Side-chain replacements in a nanobody against a bacterial nucleotidyltransferase domain

The target is a bacterial polymerase beta nucleotidyltransferase domain-containing protein.

Target sequence: MGAVDTAIENRARAAVKVLSRFGAVRAAYLFGSHVEGAPDEWSDIDVAVFMEGIEEWDIHQHVAAMALVMAKVGSDVETHLFPVSSLDNPPRASFAQYILRHGIRIFEQQ

Starting nanobody, numbered sequentially along the chain: QVQLQESGGGLVQPGGSLRLSCAASGTIISLFDFGWYRQAPGKERELVASISPRGKTLYAESVEGRFTISRDNVKNTLYLQMNSLKPEDTAMYYCRDEYYGSWGQGTQVTVSS

This is the structural model for those sequences.
Amino acid sequence: MGAVDTAIENRARAAVKVLSRFGAVRAAYLFGSHVEGAPDEWSDIDVAVFMEGIEEWDIHQHVAAMALVMAKVGSDVETHLFPVSSLDNPPRASFAQYILRHGIRIFEQQ
Amino acid sequence: QVQLQESGGGLVQPGGSLRLSCAASGTIISLFDFGWYRQAPGKERELVASISPRGKTLYAESVEGRFTISRDNVKNTLYLQMNSLKPEDTAMYYCRDEYYGSWGQGTQVTVSS
Repeated sequence: MGAVDTAIENRARAAVKVLSRFGAVRAAYLFGSHVEGAPDEWSDIDVAVFMEGIEEWDIHQHVAAMALVMAKVGSDVETHLFPVSSLDNPPRASFAQYILRHGIRIFEQQ
Repeated sequence: QVQLQESGGGLVQPGGSLRLSCAASGTIISLFDFGWYRQAPGKERELVASISPRGKTLYAESVEGRFTISRDNVKNTLYLQMNSLKPEDTAMYYCRDEYYGSWGQGTQVTVSS
């Protein structure tokens, strides 16, 4: 595991700040090529965001949140939204568990 | 209600190919992370492949280069193309909506001579 570029972490935290306008963020993790691989100039910044209440969102709320992140932070940041149950009780060998094991936590609600 | 229906499993010889399908309703394949998982007898379920809304893919090491996850956004259907199948690929295969946490009922893949 190499050091993640501070600029990349700051971009990911900016996405979290935007998403906080839509609901409580419990935790966020950076994963993907910037964490595990050799990123290039076209690599997306992958941010997993565990939010309260998002299983109650309709499609318009989801699209609005994603659009705002893209507008405020950039189209090269891909946010992956998960319900808090995936943070607290991730299914074994799930995508969420993979992220929790291999990602870098960049935000946690106190 | 999210419903996921897998199909395309069957009996195939080593070295053969199969294409699994997962028809989705109550969710939108292009908006959320989706994954294919498998469970062999006596083993825990494991992630085989995932695809993000932007089409970024991730594969388990054991299948990389042989399996390809894809989707058809018009049909709202997820696919897993499995090539160069080996006996150790024998398992029940499930698709999963990573946002809602829903599972399909599974489709059996058996690789045997």

Every structure and outcome here reflects a computed view of the interface, not a laboratory measurement.

Q: After the replacements D33->P and Y99->A, does the nanobody bind the target more or less avidly?

A: Far less avidly, the prediction suggests. In the starting binder, D33 in CDR1 hydrogen-bonds to target H80 and rests against target F95, while Y99 in CDR3 bonds to the backbone of target I54 and lies against target H62 and L81. The variant cannot be placed reliably, so neither replacement can be singled out. The starting design remains the template, the best design so far, on which each variant is built.

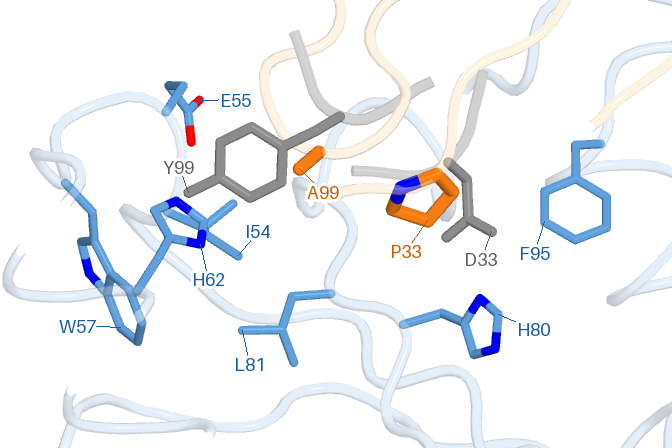
Y99->A and D33->P, with old side chains gray, new ones orange and target residues, including I54, H62 and H80, blue. Dashes in these pictures mark polar contacts in a single prediction; the discussion ignores those that don't recur across predictions.

Q: Is Y99->A together with Y100->R deleterious to binding?

A: No; it is predicted to be advantageous, and both replacements enter the template. A99 gives up the tyrosine's hydrogen bond, while R100, like Y100, only brushes target E55 and W57, though it also approaches target D58, I59 and H62. Elsewhere, new contacts include binder E98 against target F82. A positive charge may suit the nearby acidic residues. Since Y99->A is tolerated here, D33->P is the likelier cause of the earlier loss.

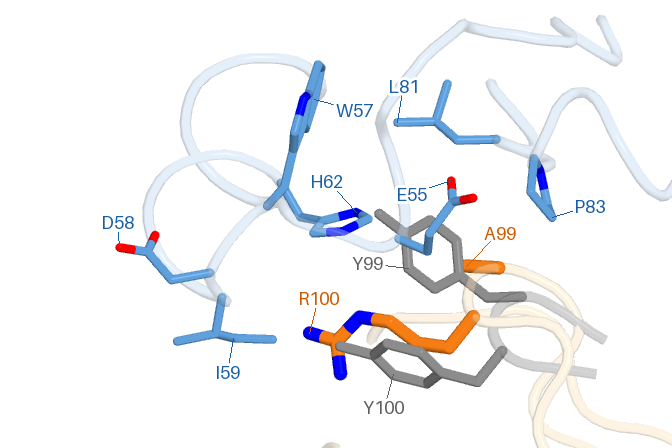
Y99->A and Y100->R with target E55, W57, D58, I59 and H62.

Q: How does a variant with S52->D and K56->H compare with the template?

A: It probably underperforms the template. In CDR2, S52 hydrogen-bonds to target E78, and K56 forms a salt bridge with target D46. The aspartate puts a negative charge near both acids, the histidine loses the bridge, and binder R54 loses hydrogen bonds to target V77 and E78. Both replacements plausibly worsen the charge match.

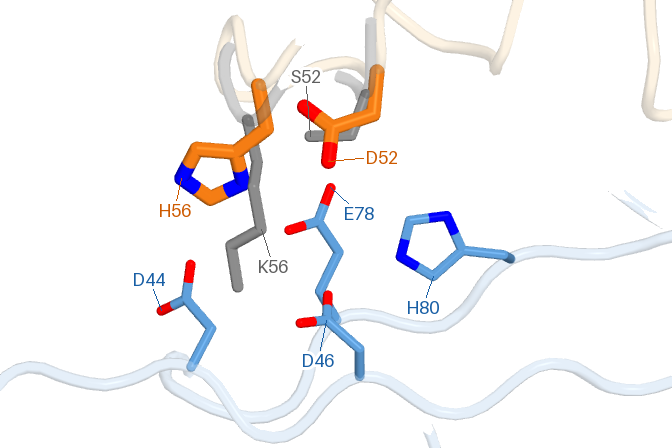
S52->D and K56->H with target D44, D46, E78 and H80.

Q: After I28->V, does the binder hold the target more or less avidly?

A: More avidly, by prediction, so V28 joins the template. Either side chain at this CDR1 position rests on target I59, valine being one carbon smaller. Binder R100 also gains a hydrogen bond to the backbone of target W57. The loops may settle better, but the local contact does not explain the gain.

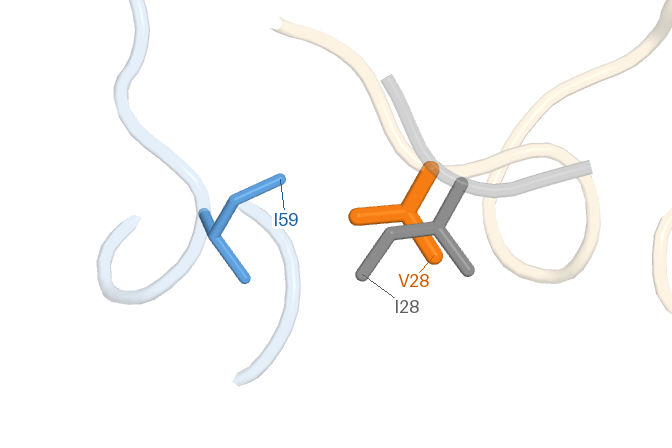
I28->V beside target I59.

Q: Is V28->L deleterious to binding?

A: Yes, it is predicted to be deleterious, and V28 stays. Leucine still meets target I59, so no lost contact accounts for the result. Valine now outranks both isoleucine and leucine, suggesting that a compact hydrophobic side chain fits this spot better.

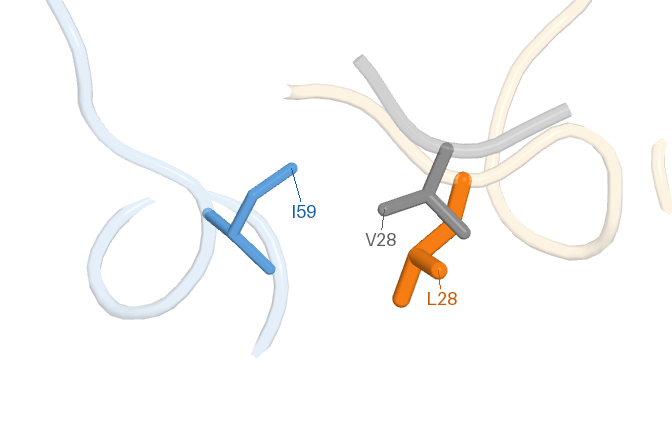
V28->L beside target I59.

Q: How does R100->F affect the binder relative to the template?

A: The variant probably underperforms by a wide margin. Binder R100 lies against target E55 and hydrogen-bonds to the backbone of target W57. Phenylalanine exchanges these for contact with target H62. Its ring has neither a charge nor a hydrogen-bond donor, and the new packing apparently cannot compensate.

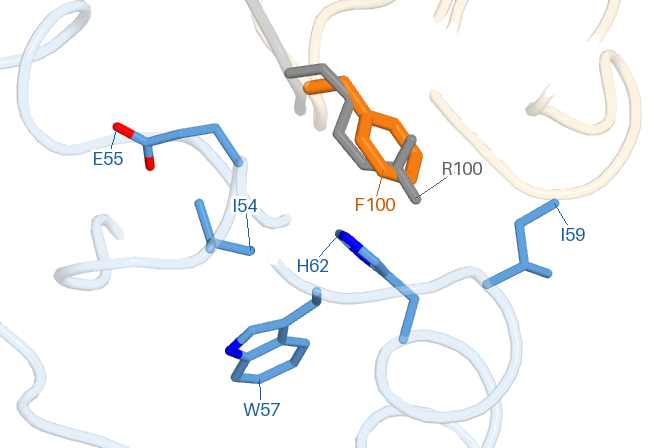
R100->F with target E55, W57 and H62.

Q: With S52->N and P53->K, is binding more or less avid?

A: Much less avid, as modelled. In the template, binder S52 bonds to target E78, which binder P53 only grazes. The variant has no dependable bound arrangement, so its contacts offer no explanation. Both side chains grow, and removing proline may also loosen the CDR2 turn.

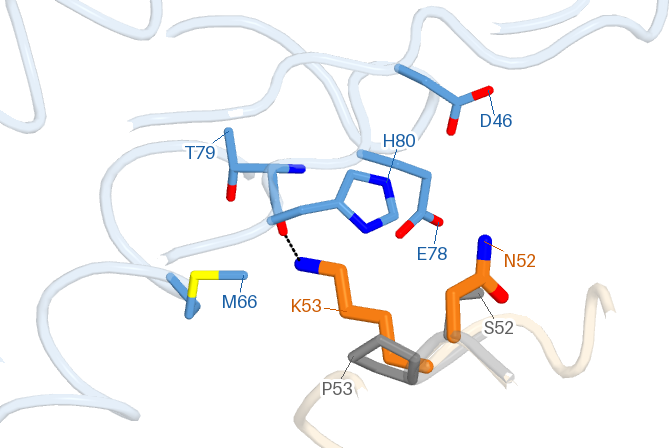
P53->K and S52->N with target M66, E78, T79 and H80.

Q: Are F32->M and D33->E, taken together, deleterious to binding?

A: Yes, severely so in the prediction. Binder F32 touches target I59 and H62, whereas methionine keeps only H62. E33 retains the aspartate's contacts with target H80 and F95, but binder E98 loses its packing against that F95. The longer acid may disturb this shared site, though its effect cannot be separated from the methionine's.

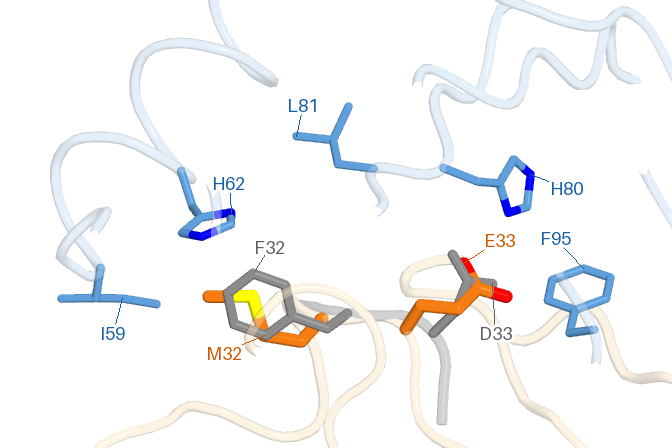
D33->E and F32->M with target I59, H62, H80 and F95.

Q: How does the combination of F32->R and D33->Y measure up to the template?

A: It probably falls far short, and no trustworthy complex emerges. Arginine brings charge to a position that faced target I59 and H62, while tyrosine puts a large ring where a short acid bonded to target H80. Every variant altering binder D33 has fared much worse, which hints that aspartate matters, although each carries a second replacement.

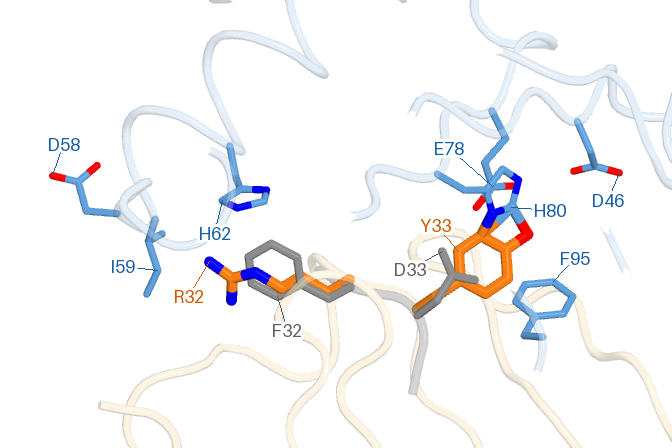
D33->Y and F32->R with target I59, H62, H80 and F95.

Q: After P53->K alone, does the binder bind more or less avidly?

A: Far less avidly, the computation indicates. Where proline only skims target E78, lysine lies against target M66 and E78 and bonds to the backbone of target T79. However, binder D33 now sits near the like charge of target E78, and binder L47 loses its packing on target F95. The new contacts seem to come at the cost of shifting the whole binder. This replacement could also account for the loss seen alongside S52->N.

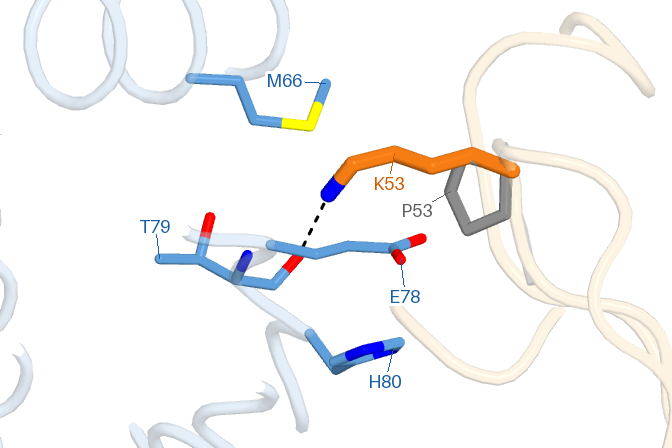
P53->K with target M66, E78, T79 and H80.

Q: Is A99->V with R100->E deleterious to binding?

A: Yes, it is expected to be strongly deleterious. Valine fits against target L81, which alanine only brushes, but E100 finds no lasting partner in place of the arginine's contacts with target E55 and W57. Binder E98 also parts from target F82. Reversing the charge near target E55 is a plausible cause, consistent with the cost of losing arginine in R100->F, but valine may contribute.

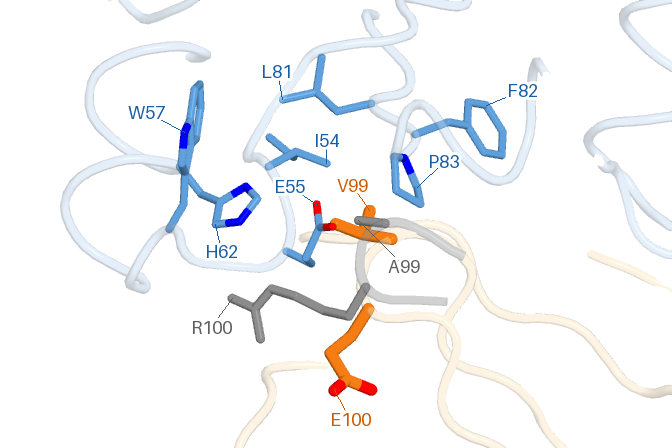
A99->V and R100->E with target E55, W57, L81 and F82.

Q: How does a binder carrying S50->K and E98->M compare with the template?

A: It probably performs far worse. Binder S50 in CDR2 and E98 in CDR3 both lie against target F95, and E98 also meets target F82. The variant's position on the target is too uncertain to interpret. A long lysine might crowd this aromatic patch, or the glutamate might be needed.

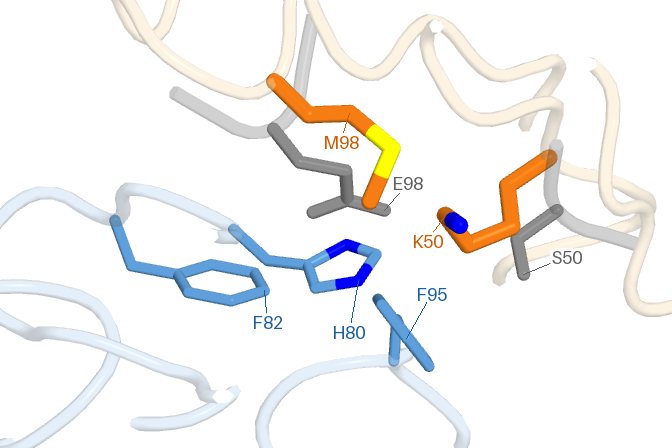
E98->M and S50->K with target H80, F82 and F95.

Q: After K56->Y, is the target bound more or less avidly?

A: Much less avidly, according to the prediction. In the current template, binder K56 forms salt bridges with target D44, D46 and E78. Tyrosine makes none and only grazes target F31, E36, F95 and Y98. Binder Y37 and E98 also lose contacts with target F95. The acidic cluster appears to need a positive partner.

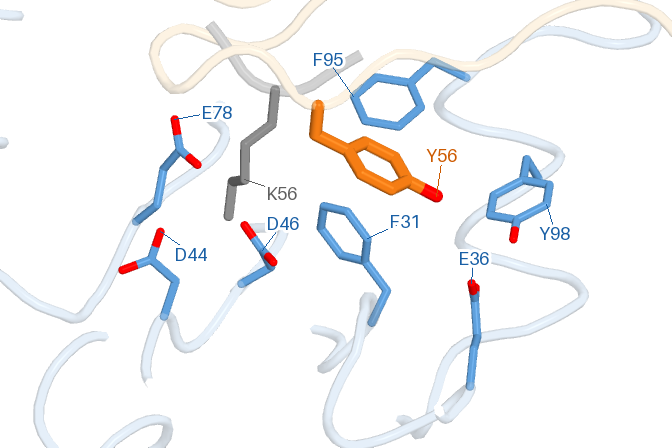
K56->Y with target residues including D44, D46, E78 and F95.

Q: Is E98->F deleterious to binding?

A: Yes, the predicted harm is large. An aromatic ring might seem a natural partner for target F82 and F95, which the glutamate rests against, yet no reliable complex results. Contacts therefore cannot supply the reason, though a rigid ring may be too bulky here.

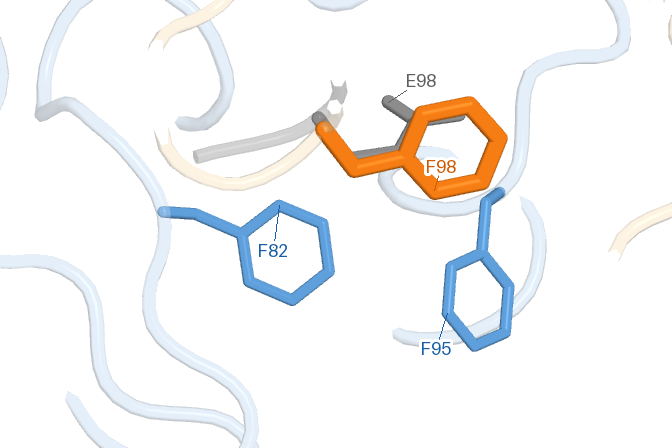
E98->F with target F82 and F95.

Q: How does F32->S affect the binder compared with the template?

A: The variant probably outperforms it by a wide margin and becomes the new template. Serine gives up the ring's packing on target I59 and H62, keeping only a glancing contact with the latter. Neighboring binder L31 now settles against target H62 and V63, and binder R54 against target S75, although binder L58 leaves target F95 and Y98. Removing bulk may let CDR1 sit closer to the target helix. The larger methionine and arginine would offer less such room, though neither was tried alone.

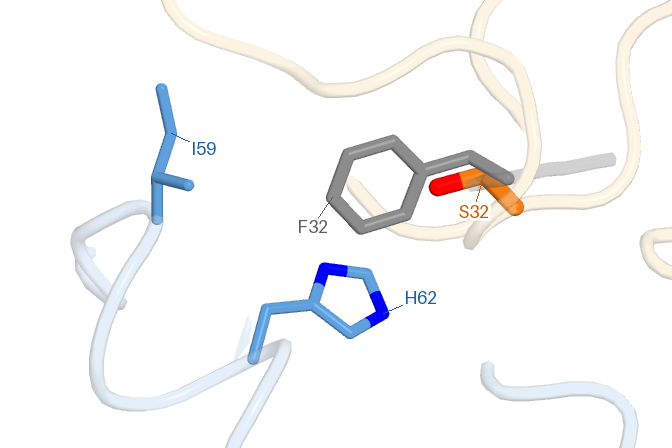
F32->S with target I59 and H62.

Q: After S50->T, does the binder bind more or less avidly?

A: Apparently neither; predicted binding looks unchanged, and the template keeps S50. Threonine's extra methyl group turns a light touch on target F95 into fuller packing, but that added contact brings no evident benefit.

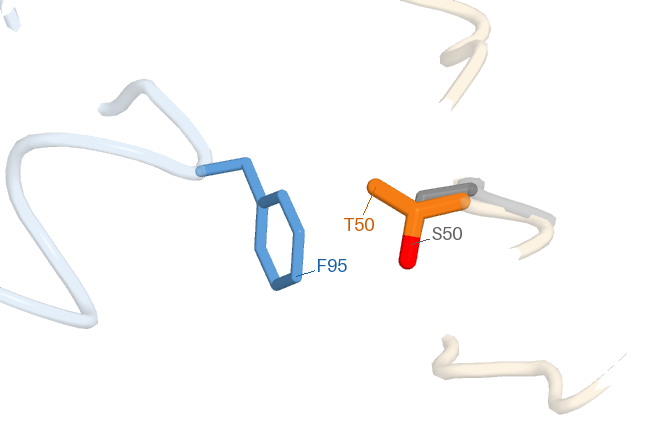
S50->T beside target F95.

Q: Is G26->P deleterious to binding?

A: No, it is predicted to be neutral, and G26 stays. Both residues only skim target I59 from the edge of CDR1. Binder L31 loses its packing on target M66, and binder A99 on target L81, without apparent cost. The loop seems to tolerate a stiffer backbone here.

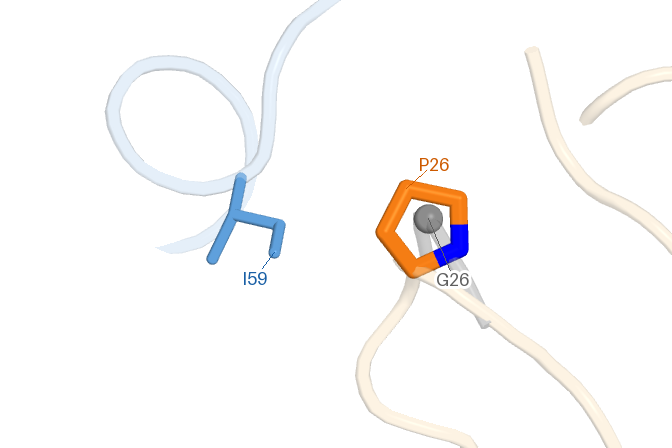
G26->P beside target I59.

Q: How does the L31->D variant compare with the template?

A: It probably underperforms. Binder L31 nestles against target H62, V63 and M66, and its backbone hydrogen-bonds to that histidine. Aspartate loses the bond and makes only faint contact with target I59, H62 and V63. A short, charged side chain is presumably a poor match for this largely hydrophobic helix face.

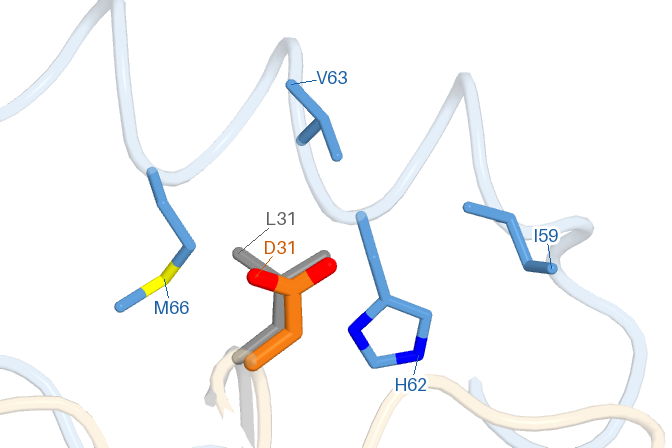
L31->D with target I59, H62, V63 and M66.

Q: After S52->A, is binding more or less avid?

A: Neither, it seems; computed binding is about the same, and S52 is retained. Alanine loses the hydrogen bond to target E78 and only brushes target E78 and H80. That bond thus appears dispensable, so the loss with S52->D and K56->H more likely reflects charge repulsion, the missing lysine, or both.

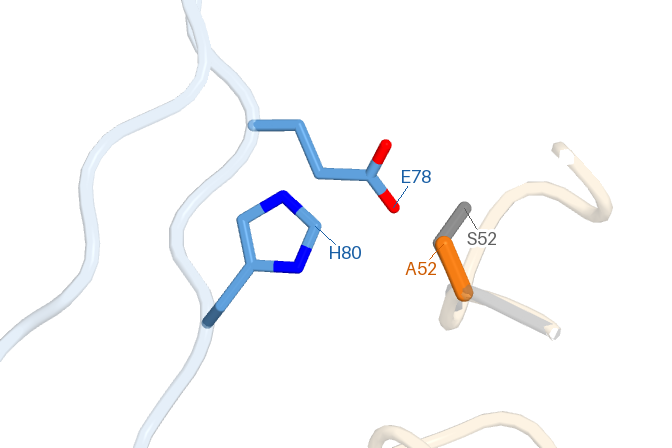
S52->A with target E78 and H80.

The best design overall carries I28->V, F32->S, Y99->A and Y100->R. It is predicted to be far better than the start, with a confidently modelled interface.

Final sequence: QVQLQESGGGLVQPGGSLRLSCAASGTVISLSDFGWYRQAPGKERELVASISPRGKTLYAESVEGRFTISRDNVKNTLYLQMNSLKPEDTAMYYCRDEARGSWGQGTQVTVSS

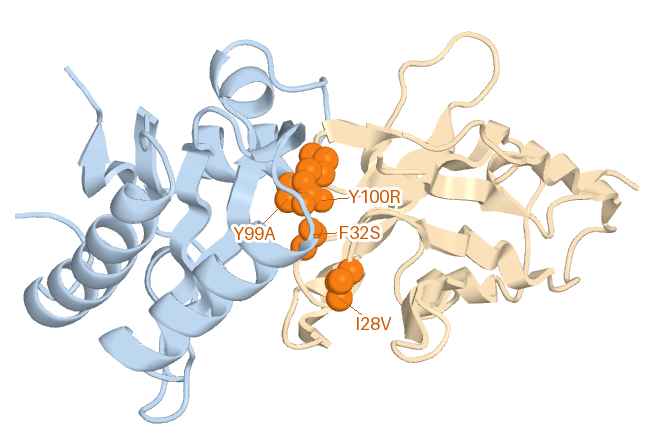
The final complex, with the target pale blue, the binder pale orange and side chains that differ from the start as orange spheres.

Along the target helix bearing I59, H62, V63 and M66, the predictions favor a compact valine at binder position 28, a hydrophobic leucine at 31 and a small serine at 32. Opposite the target's acidic D44, D46 and E78, they favor positive charge: binder K56 has direct support, while binder R54 makes extensive contacts but was never varied. In CDR3, they favor alanine at 99 paired with arginine at 100, which reaches target E55, W57 and H62.

Around target H80, F82 and F95, the predictions favor keeping binder D33 and E98. The binder's framework residues Y37, E44 and L47, also never varied, engage the target stretch from R92 to F95. Binder positions 26, 50 and 52 tolerate proline, threonine and alanine, respectively. The changes to avoid are an acid at binder position 31, lysine in place of P53, and aromatic rings at 56, 98 or 100, along with acids at 52 or 100, where the evidence comes only from paired replacements.